# Reshaping a minibinder against a bacterial RloB domain-containing protein

The surface this minibinder covered, on a bacterial RloB domain-containing protein, had two parts. One was a helix bearing a leucine among polar side chains. The other was the loop after it, which offered an isoleucine and exposed backbone groups.

Target sequence: MKKEKSRGSRRMKQVILVLCEGETEECYVDMLRQKYRLPIKVISKIVGQKINQRLIDRHKKELRINAADKIQCYLMYDADVKKVVDTIKQCDATSLLSNPCIEIWFLAHIEKINSQIIDVNKCLQKLQMHSEWNTYIKGSLSLIQQEVLWKNRNVAKDNIVSNTESGKAFSNLSVFIDELNKQQD

Starting binder: MDFDQFALTEEQREAMTLEELEAALEERLALYHRLKRATKGGGEEAQEQLEQYRVAVARNFRAYRKRASQ

Predicted starting complex, target first:
Amino acid sequence: MKKEKSRGSRRMKQVILVLCEGETEECYVDMLRQKYRLPIKVISKIVGQKINQRLIDRHKKELRINAADKIQCYLMYDADVKKVVDTIKQCDATSLLSNPCIEIWFLAHIEKINSQIIDVNKCLQKLQMHSEWNTYIKGSLSLIQQEVLWKNRNVAKDNIVSNTESGKAFSNLSVFIDELNKQQD
Amino acid sequence: MDFDQFALTEEQREAMTLEELEAALEERLALYHRLKRATKGGGEEAQEQLEQYRVAVARNFRAYRKRASQ
């Protein structure tokens, strides 16, 4: 049966799938999707800490893609639980990790990151000392907060290390920004 | 839970341990997100009400973090 193969297909559809630990990651991806307005699909889904390859495969299948379509799958997670990080790195997907939490990446949009900020509460305290962020809550980004993240999206990587060295603050979320920029042409 | 029960006073927060307060705030954050989803696309009045809940959550978490950082 030749239903999947088509000589006349000129283009494969491309989908970016971001599986998120929680509401904050989903909110951030949704903000970027709305701001970039890409011609490809960018989908975020909350899947929690119990991520594994079977779950990834299930979500890819639910997108009902043709064999020729490409799904770039990303896992956006905090790096504060080693077992979760080890599992994510073994999966067939690109890991997007922030230590101690995604808010360290938000903070990197507004200041240089002290690599010793490895406590979630301290990270959130420093973020909320900035006037645009004093009303920040997990899973919600105000219009002003979205504007800060959008404006500084390409320079935030200069304020934080991206390697996954144990015991230090980091974020490699610039990998996702770089991918979205490529899709924009 | 109505807004008066949702919005904790300073006295109510101080009567809780840090562990109790954290649990109470996590519950309220979850409720806020359910309300946000339920009022998506709602009118101006519904969005103003939702903003009151958001401000209360933010205020309570700021107070919690101040205590936790002593």

All structures and outcomes here were computed, not measured in an assay.

The binder had 70 residues, so every residue numbered above that is the target's. Leu29, Tyr32 and His33 on the binder's third helix met the target loop, while its fourth helix spanned both loop and helix. Each step was compared with the reference, the best design up to that point.

## Step 1: Tyrosine 64 to histidine

Tyr64, on the fourth helix, only grazed the target's Asn121. With histidine there, the design ranked worse. No bound arrangement could be modelled reliably, a loss that so faint a contact did not explain.

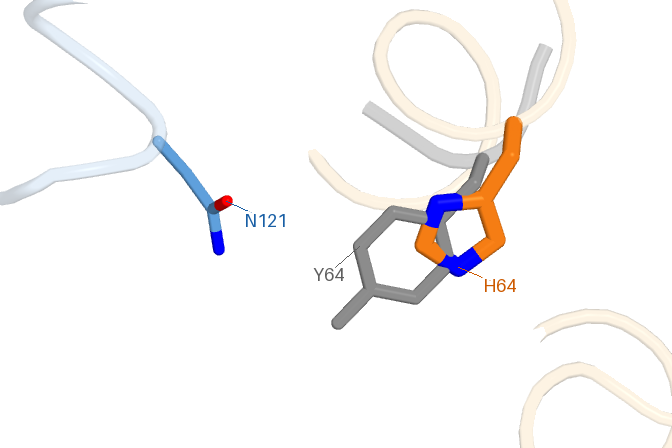
Tyrosine 64 to histidine near Asn121, with the old side chain gray, the new one orange and the target blue. These views use one predicted model apiece and draw its polar contacts as dashes; a bond that most other predictions lack is treated as absent in the text.

## Step 2: Arginine 62 to leucine

Arg62 lay against Gln128 and hydrogen-bonded to the backbone of Asn134. Leucine left predicted binding about the same and was not kept. It retained only the Gln128 contact, suggesting that the hydrogen bond was dispensable.

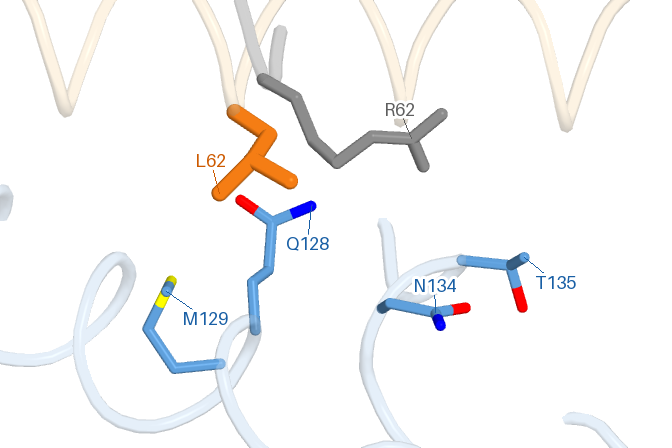
Arginine 62 to leucine, with target Gln128 and Asn134.

## Step 3: Arginine 54 to valine, arginine 65 to glutamate

Arg54 hydrogen-bonded to the Thr135 backbone and touched Ile137, while Arg65 met Leu124 and Gln125. The pair was inferior by the score and gave no dependable complex. Valine's side chain cannot hydrogen-bond and glutamate reverses a charge, so either could have been responsible.

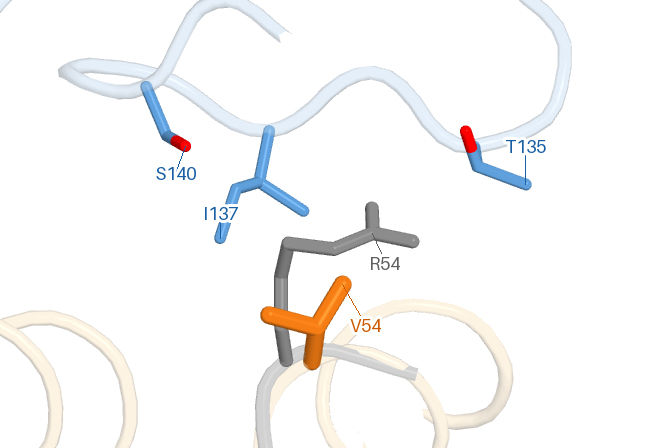
Arginine 54 to valine, overlaid on the reference pose near target Thr135 and Ile137.

## Step 4: Tyrosine 32 to phenylalanine, arginine 54 to glutamine

Both original residues rested against Ile137, and Arg54 also bonded to the Thr135 backbone. The ranking was essentially unchanged, so the reference stayed. All these contacts survived, suggesting that neither the tyrosine hydroxyl nor the arginine charge was essential.

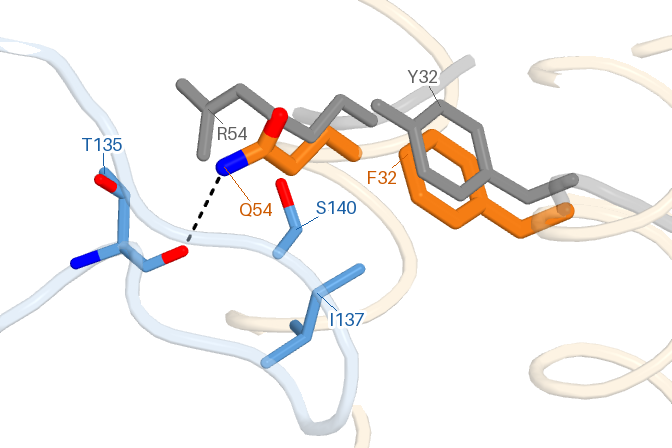
Tyrosine 32 to phenylalanine and arginine 54 to glutamine, with target Thr135 and Ile137.

## Step 5: Alanine 58 to threonine

Ala58 sat against Thr135 in the target loop. Threonine was predicted to weaken binding, and the binder's placement became uncertain. Its branched side chain may have needed more room than the loop allowed.

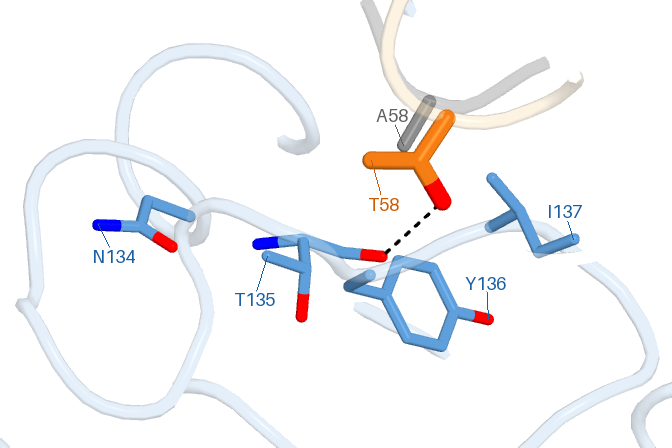
Alanine 58 to threonine, facing target Asn134 through Ile137.

## Step 6: Arginine 54 to glutamine, serine 69 to valine

Arg54 engaged Thr135 and Ile137, while Ser69, near the binder's C-terminus, hydrogen-bonded to Gln125. This variant ranked far better and became the reference, carrying both substitutions forward.

Gln54 preserved the loop contacts. Val69 settled against Asn121 and Lys122, and neighboring Ala68 also reached Asn121. Since glutamine had been part of a neutral pair in step 4, the new packing on the target helix seemed the likelier cause.

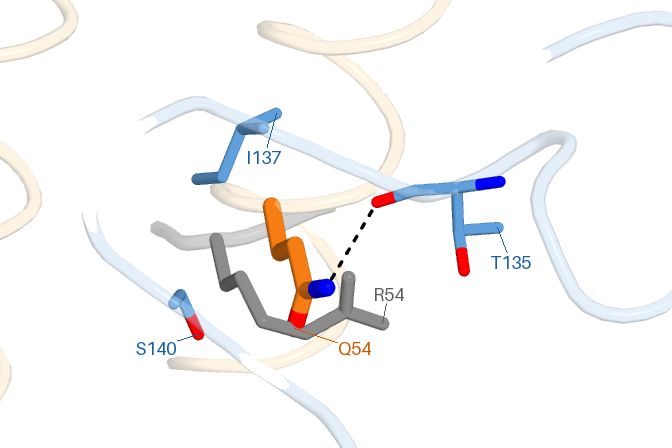
Arginine 54 to glutamine, with target Thr135, Ile137 and Ser140.

## Step 7: Arginine 62 to serine, tyrosine 64 to serine

Arg62 bridged Gln128 and Asn134, and Tyr64 brushed Asn121. Predicted binding was far weaker with the two serines, and no reliable pose emerged. Lost packing or serine's low helix propensity could have contributed.

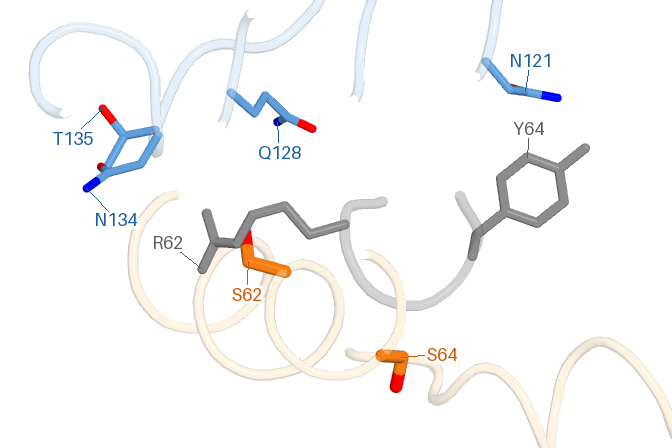
Arginine 62 and tyrosine 64 to serine, overlaid on the reference pose near target Asn121, Gln128 and Asn134.

## Step 8: Valine 69 to alanine

Val69 nestled against Asn121 and Lys122. Trimming it to alanine made the design far inferior by the score. Ala69 only skimmed Gln125, and both Arg65 and Ala68 lost Asn121. This single substitution suggested that valine's bulk seated the whole end of the helix.

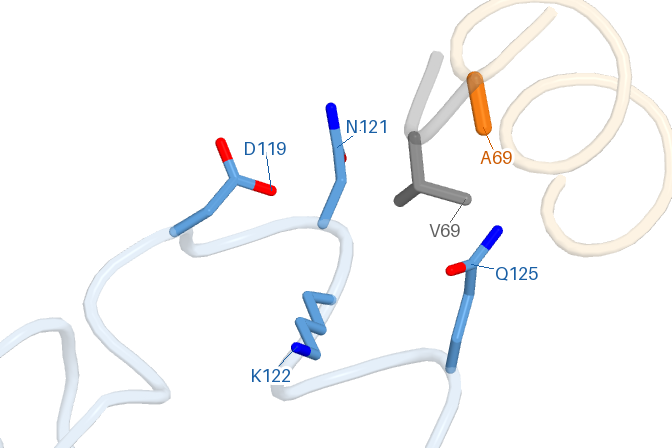
Valine 69 to alanine, with target Asn121, Lys122 and Gln125.

## Step 9: Histidine 33 to phenylalanine, alanine 58 to valine

His33 hydrogen-bonded to the Lys138 backbone and touched Gly139, while Ala58 faced Thr135. The variant ranked far worse and could not be placed with confidence. Phenylalanine cannot make that bond, and valine may have crowded the loop, but the effects were not separated.

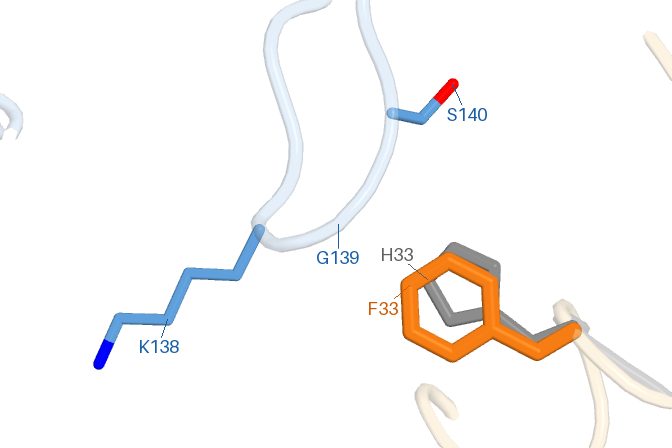
Histidine 33 to phenylalanine, overlaid on the reference pose near target Lys138, Gly139 and Ser140.

## Step 10: Alanine 58 to asparagine

The methyl group of Ala58 touched Thr135. Asparagine was predicted to weaken binding greatly, leaving no trustworthy pose. As with threonine, a larger side chain probably did not fit.

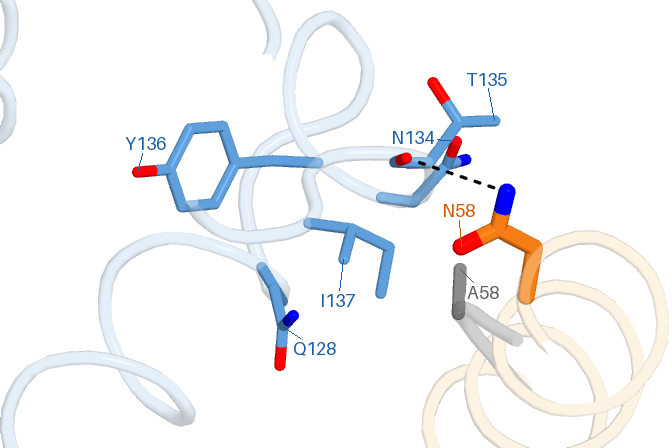
Alanine 58 to asparagine, with target Gln128 and Asn134 through Ile137.

## Step 11: Arginine 65 to tyrosine

In the reference, Arg65 lay along Asn121 and Leu124 and hydrogen-bonded to Gln128. Predicted binding was stronger with tyrosine, and this design became the reference. Tyr65 covered Asn121, Leu124, Gln125 and Gln128, so broad packing across two helical turns apparently outweighed the lost bond.

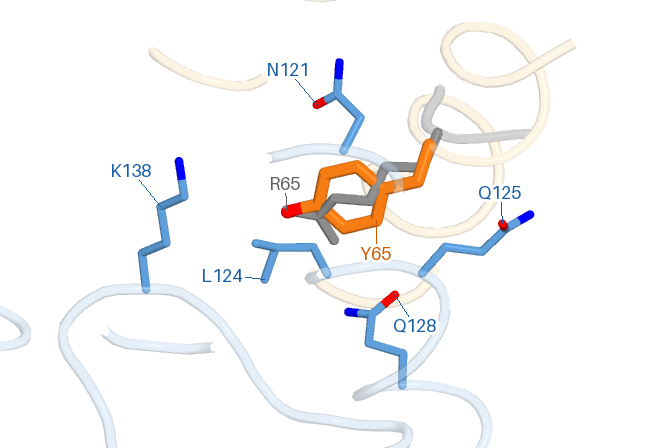
Arginine 65 to tyrosine, with target Asn121, Leu124, Gln125 and Gln128.

## Step 12: Glutamine 54 to tyrosine, tyrosine 65 to leucine

Gln54 met Thr135 and Ile137, while Tyr65 covered the target helix. Together the substitutions ranked worse. Tyr54 added contacts with Thr135, and the binder's Phe61 reached Leu124, Gln128 and Tyr136. However, Leu65 missed Gln125 and Gln128, and the binder's Lys36 lost a hydrogen bond to Ser140. Those losses may have outweighed the gains.

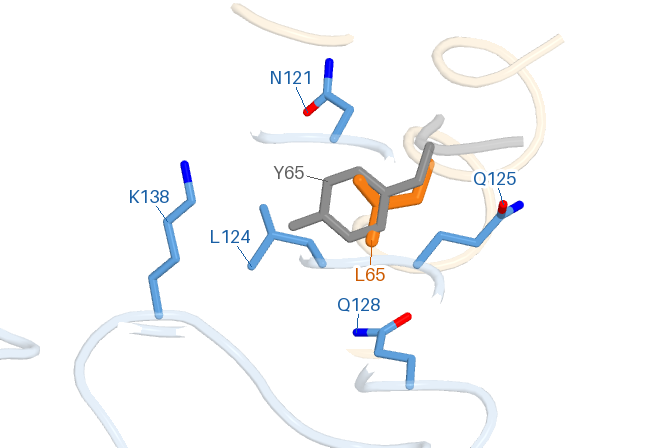
Tyrosine 65 to leucine, with target Asn121, Leu124, Gln125 and Gln128.

## Step 13: Phenylalanine 3 to aspartate, phenylalanine 61 to leucine

Phe3, on the first helix, had no lasting target contact, and Phe61 scarcely reached Gln128. The result was inferior by the score, although Leu61 met Ile137 and Tyr64 settled against Asn121. The contacts did not explain this; the phenylalanines may have supported the binder's own fold.

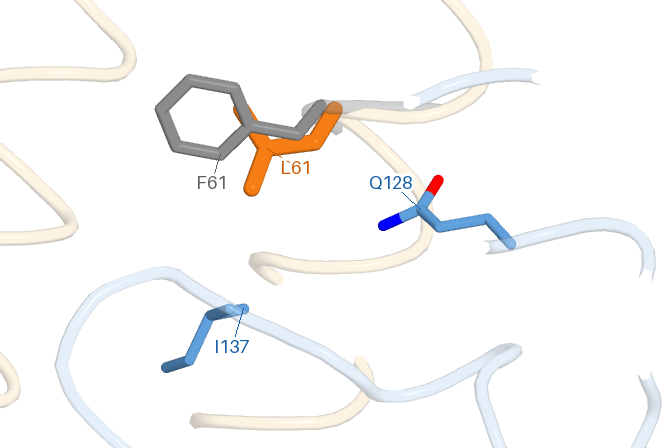
Phenylalanine 61 to leucine, with target Gln128 and Ile137.

## Step 14: Arginine 62 to glutamate, lysine 66 to isoleucine

Arg62 contacted Gln128 and Asn134, while Lys66 grazed Gln125. Predicted binding became much weaker. Glu62 lost the backbone bond and most of the Gln128 contact, and Ile66 remained peripheral. Leucine had tolerated losing that bond, so reduced packing, the more negative charge or isoleucine itself were likelier causes.

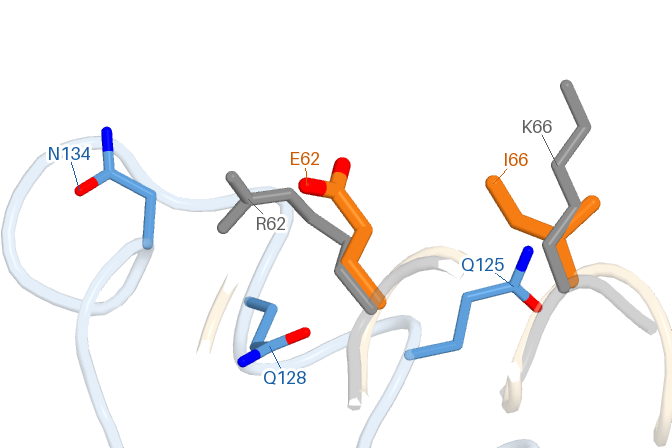
Arginine 62 to glutamate and lysine 66 to isoleucine, with target Gln125, Gln128 and Asn134.

## Step 15: Leucine 29 to arginine, valine 55 to leucine

Leu29 leaned on Ile137, and Val55 lightly touched Thr135. The design ranked worse despite added contacts: Arg29 kept Ile137 and bonded to the Lys138 backbone, while Leu55 pressed against Thr135. Placing a charge beside hydrophobic Ile137 may have been costly, though neither substitution was tested alone.

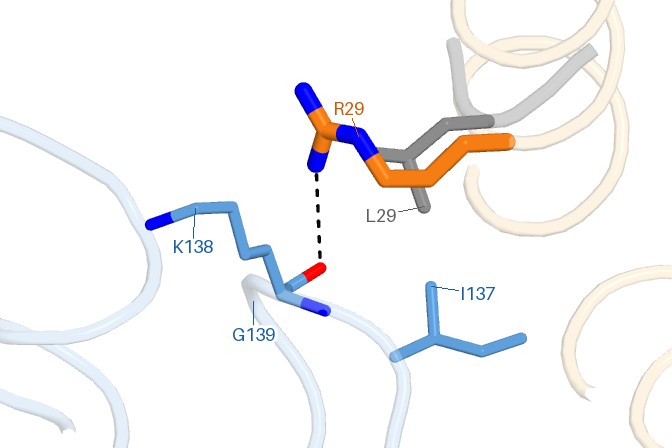
Leucine 29 to arginine, with target Ile137, Lys138 and Gly139.

## Step 16: Glutamate 14 to lysine

Glu14, on the second helix, made no persistent contact with the target. Reversing its charge left the design about level with the reference, and the substitution was not kept. Lysine also stayed off the interface, which probably explained the indifference.

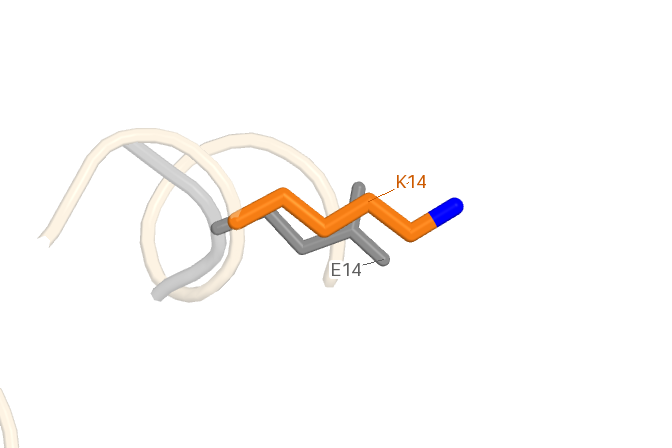
Glutamate 14 to lysine, with no target residue near enough to draw.

## Step 17: Glutamine 54 to arginine, tyrosine 65 to phenylalanine

Gln54 held the loop at Thr135 and Ile137, and Tyr65 stretched from Asn121 to Gln128. The pair was predicted to weaken binding. Phe65 kept tyrosine's partners, Arg54 added a bond to Thr135, and Arg62 rested on Asn134, but Lys36 lost its bond to Ser140. That loss or the missing hydroxyl may have mattered.

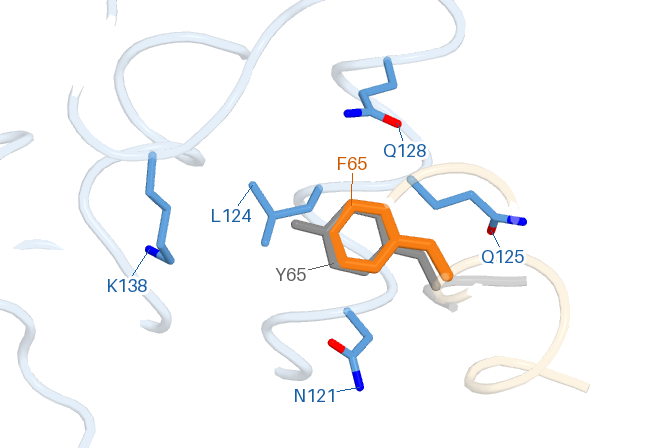
Tyrosine 65 to phenylalanine, with target Asn121, Leu124, Gln125 and Gln128.

## The final design

The best design came from step 11 and combined arginine 54 to glutamine, arginine 65 to tyrosine and serine 69 to valine. It ranked far better than the start, and its interface was modelled with confidence.

Final binder: MDFDQFALTEEQREAMTLEELEAALEERLALYHRLKRATKGGGEEAQEQLEQYQVAVARNFRAYYKRAVQ

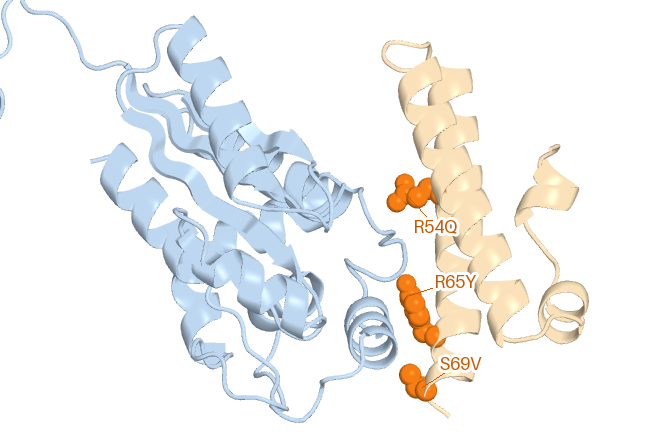
The final complex, with the target pale blue, the binder pale orange and the substituted side chains as orange spheres.

## What this target wants from a binder

On the target helix, the predictions favored packing: tyrosine at binder position 65 across Leu124 and its polar neighbors, and valine at 69 against Asn121 and Lys122, with Ala68 alongside. Position 62 appeared to need a side chain able to rest on Gln128, as arginine and leucine did.

At the loop, the favored design surrounded Ile137 with Leu29, Val57 and an aromatic ring at 32. His33 and Gln54 supplied hydrogen bonds to the target backbone, Lys36 bonded to Ser140, and little Ala58 fitted against Thr135.

The predictions argued most directly against enlarging residue 58, shrinking Val69 to alanine and replacing Tyr64 with histidine. Paired substitutions also cast doubt on serine or glutamate at 62, a charge at 29, and removing Phe3 and Phe61. Extra contacts alone did not ensure stronger predicted binding.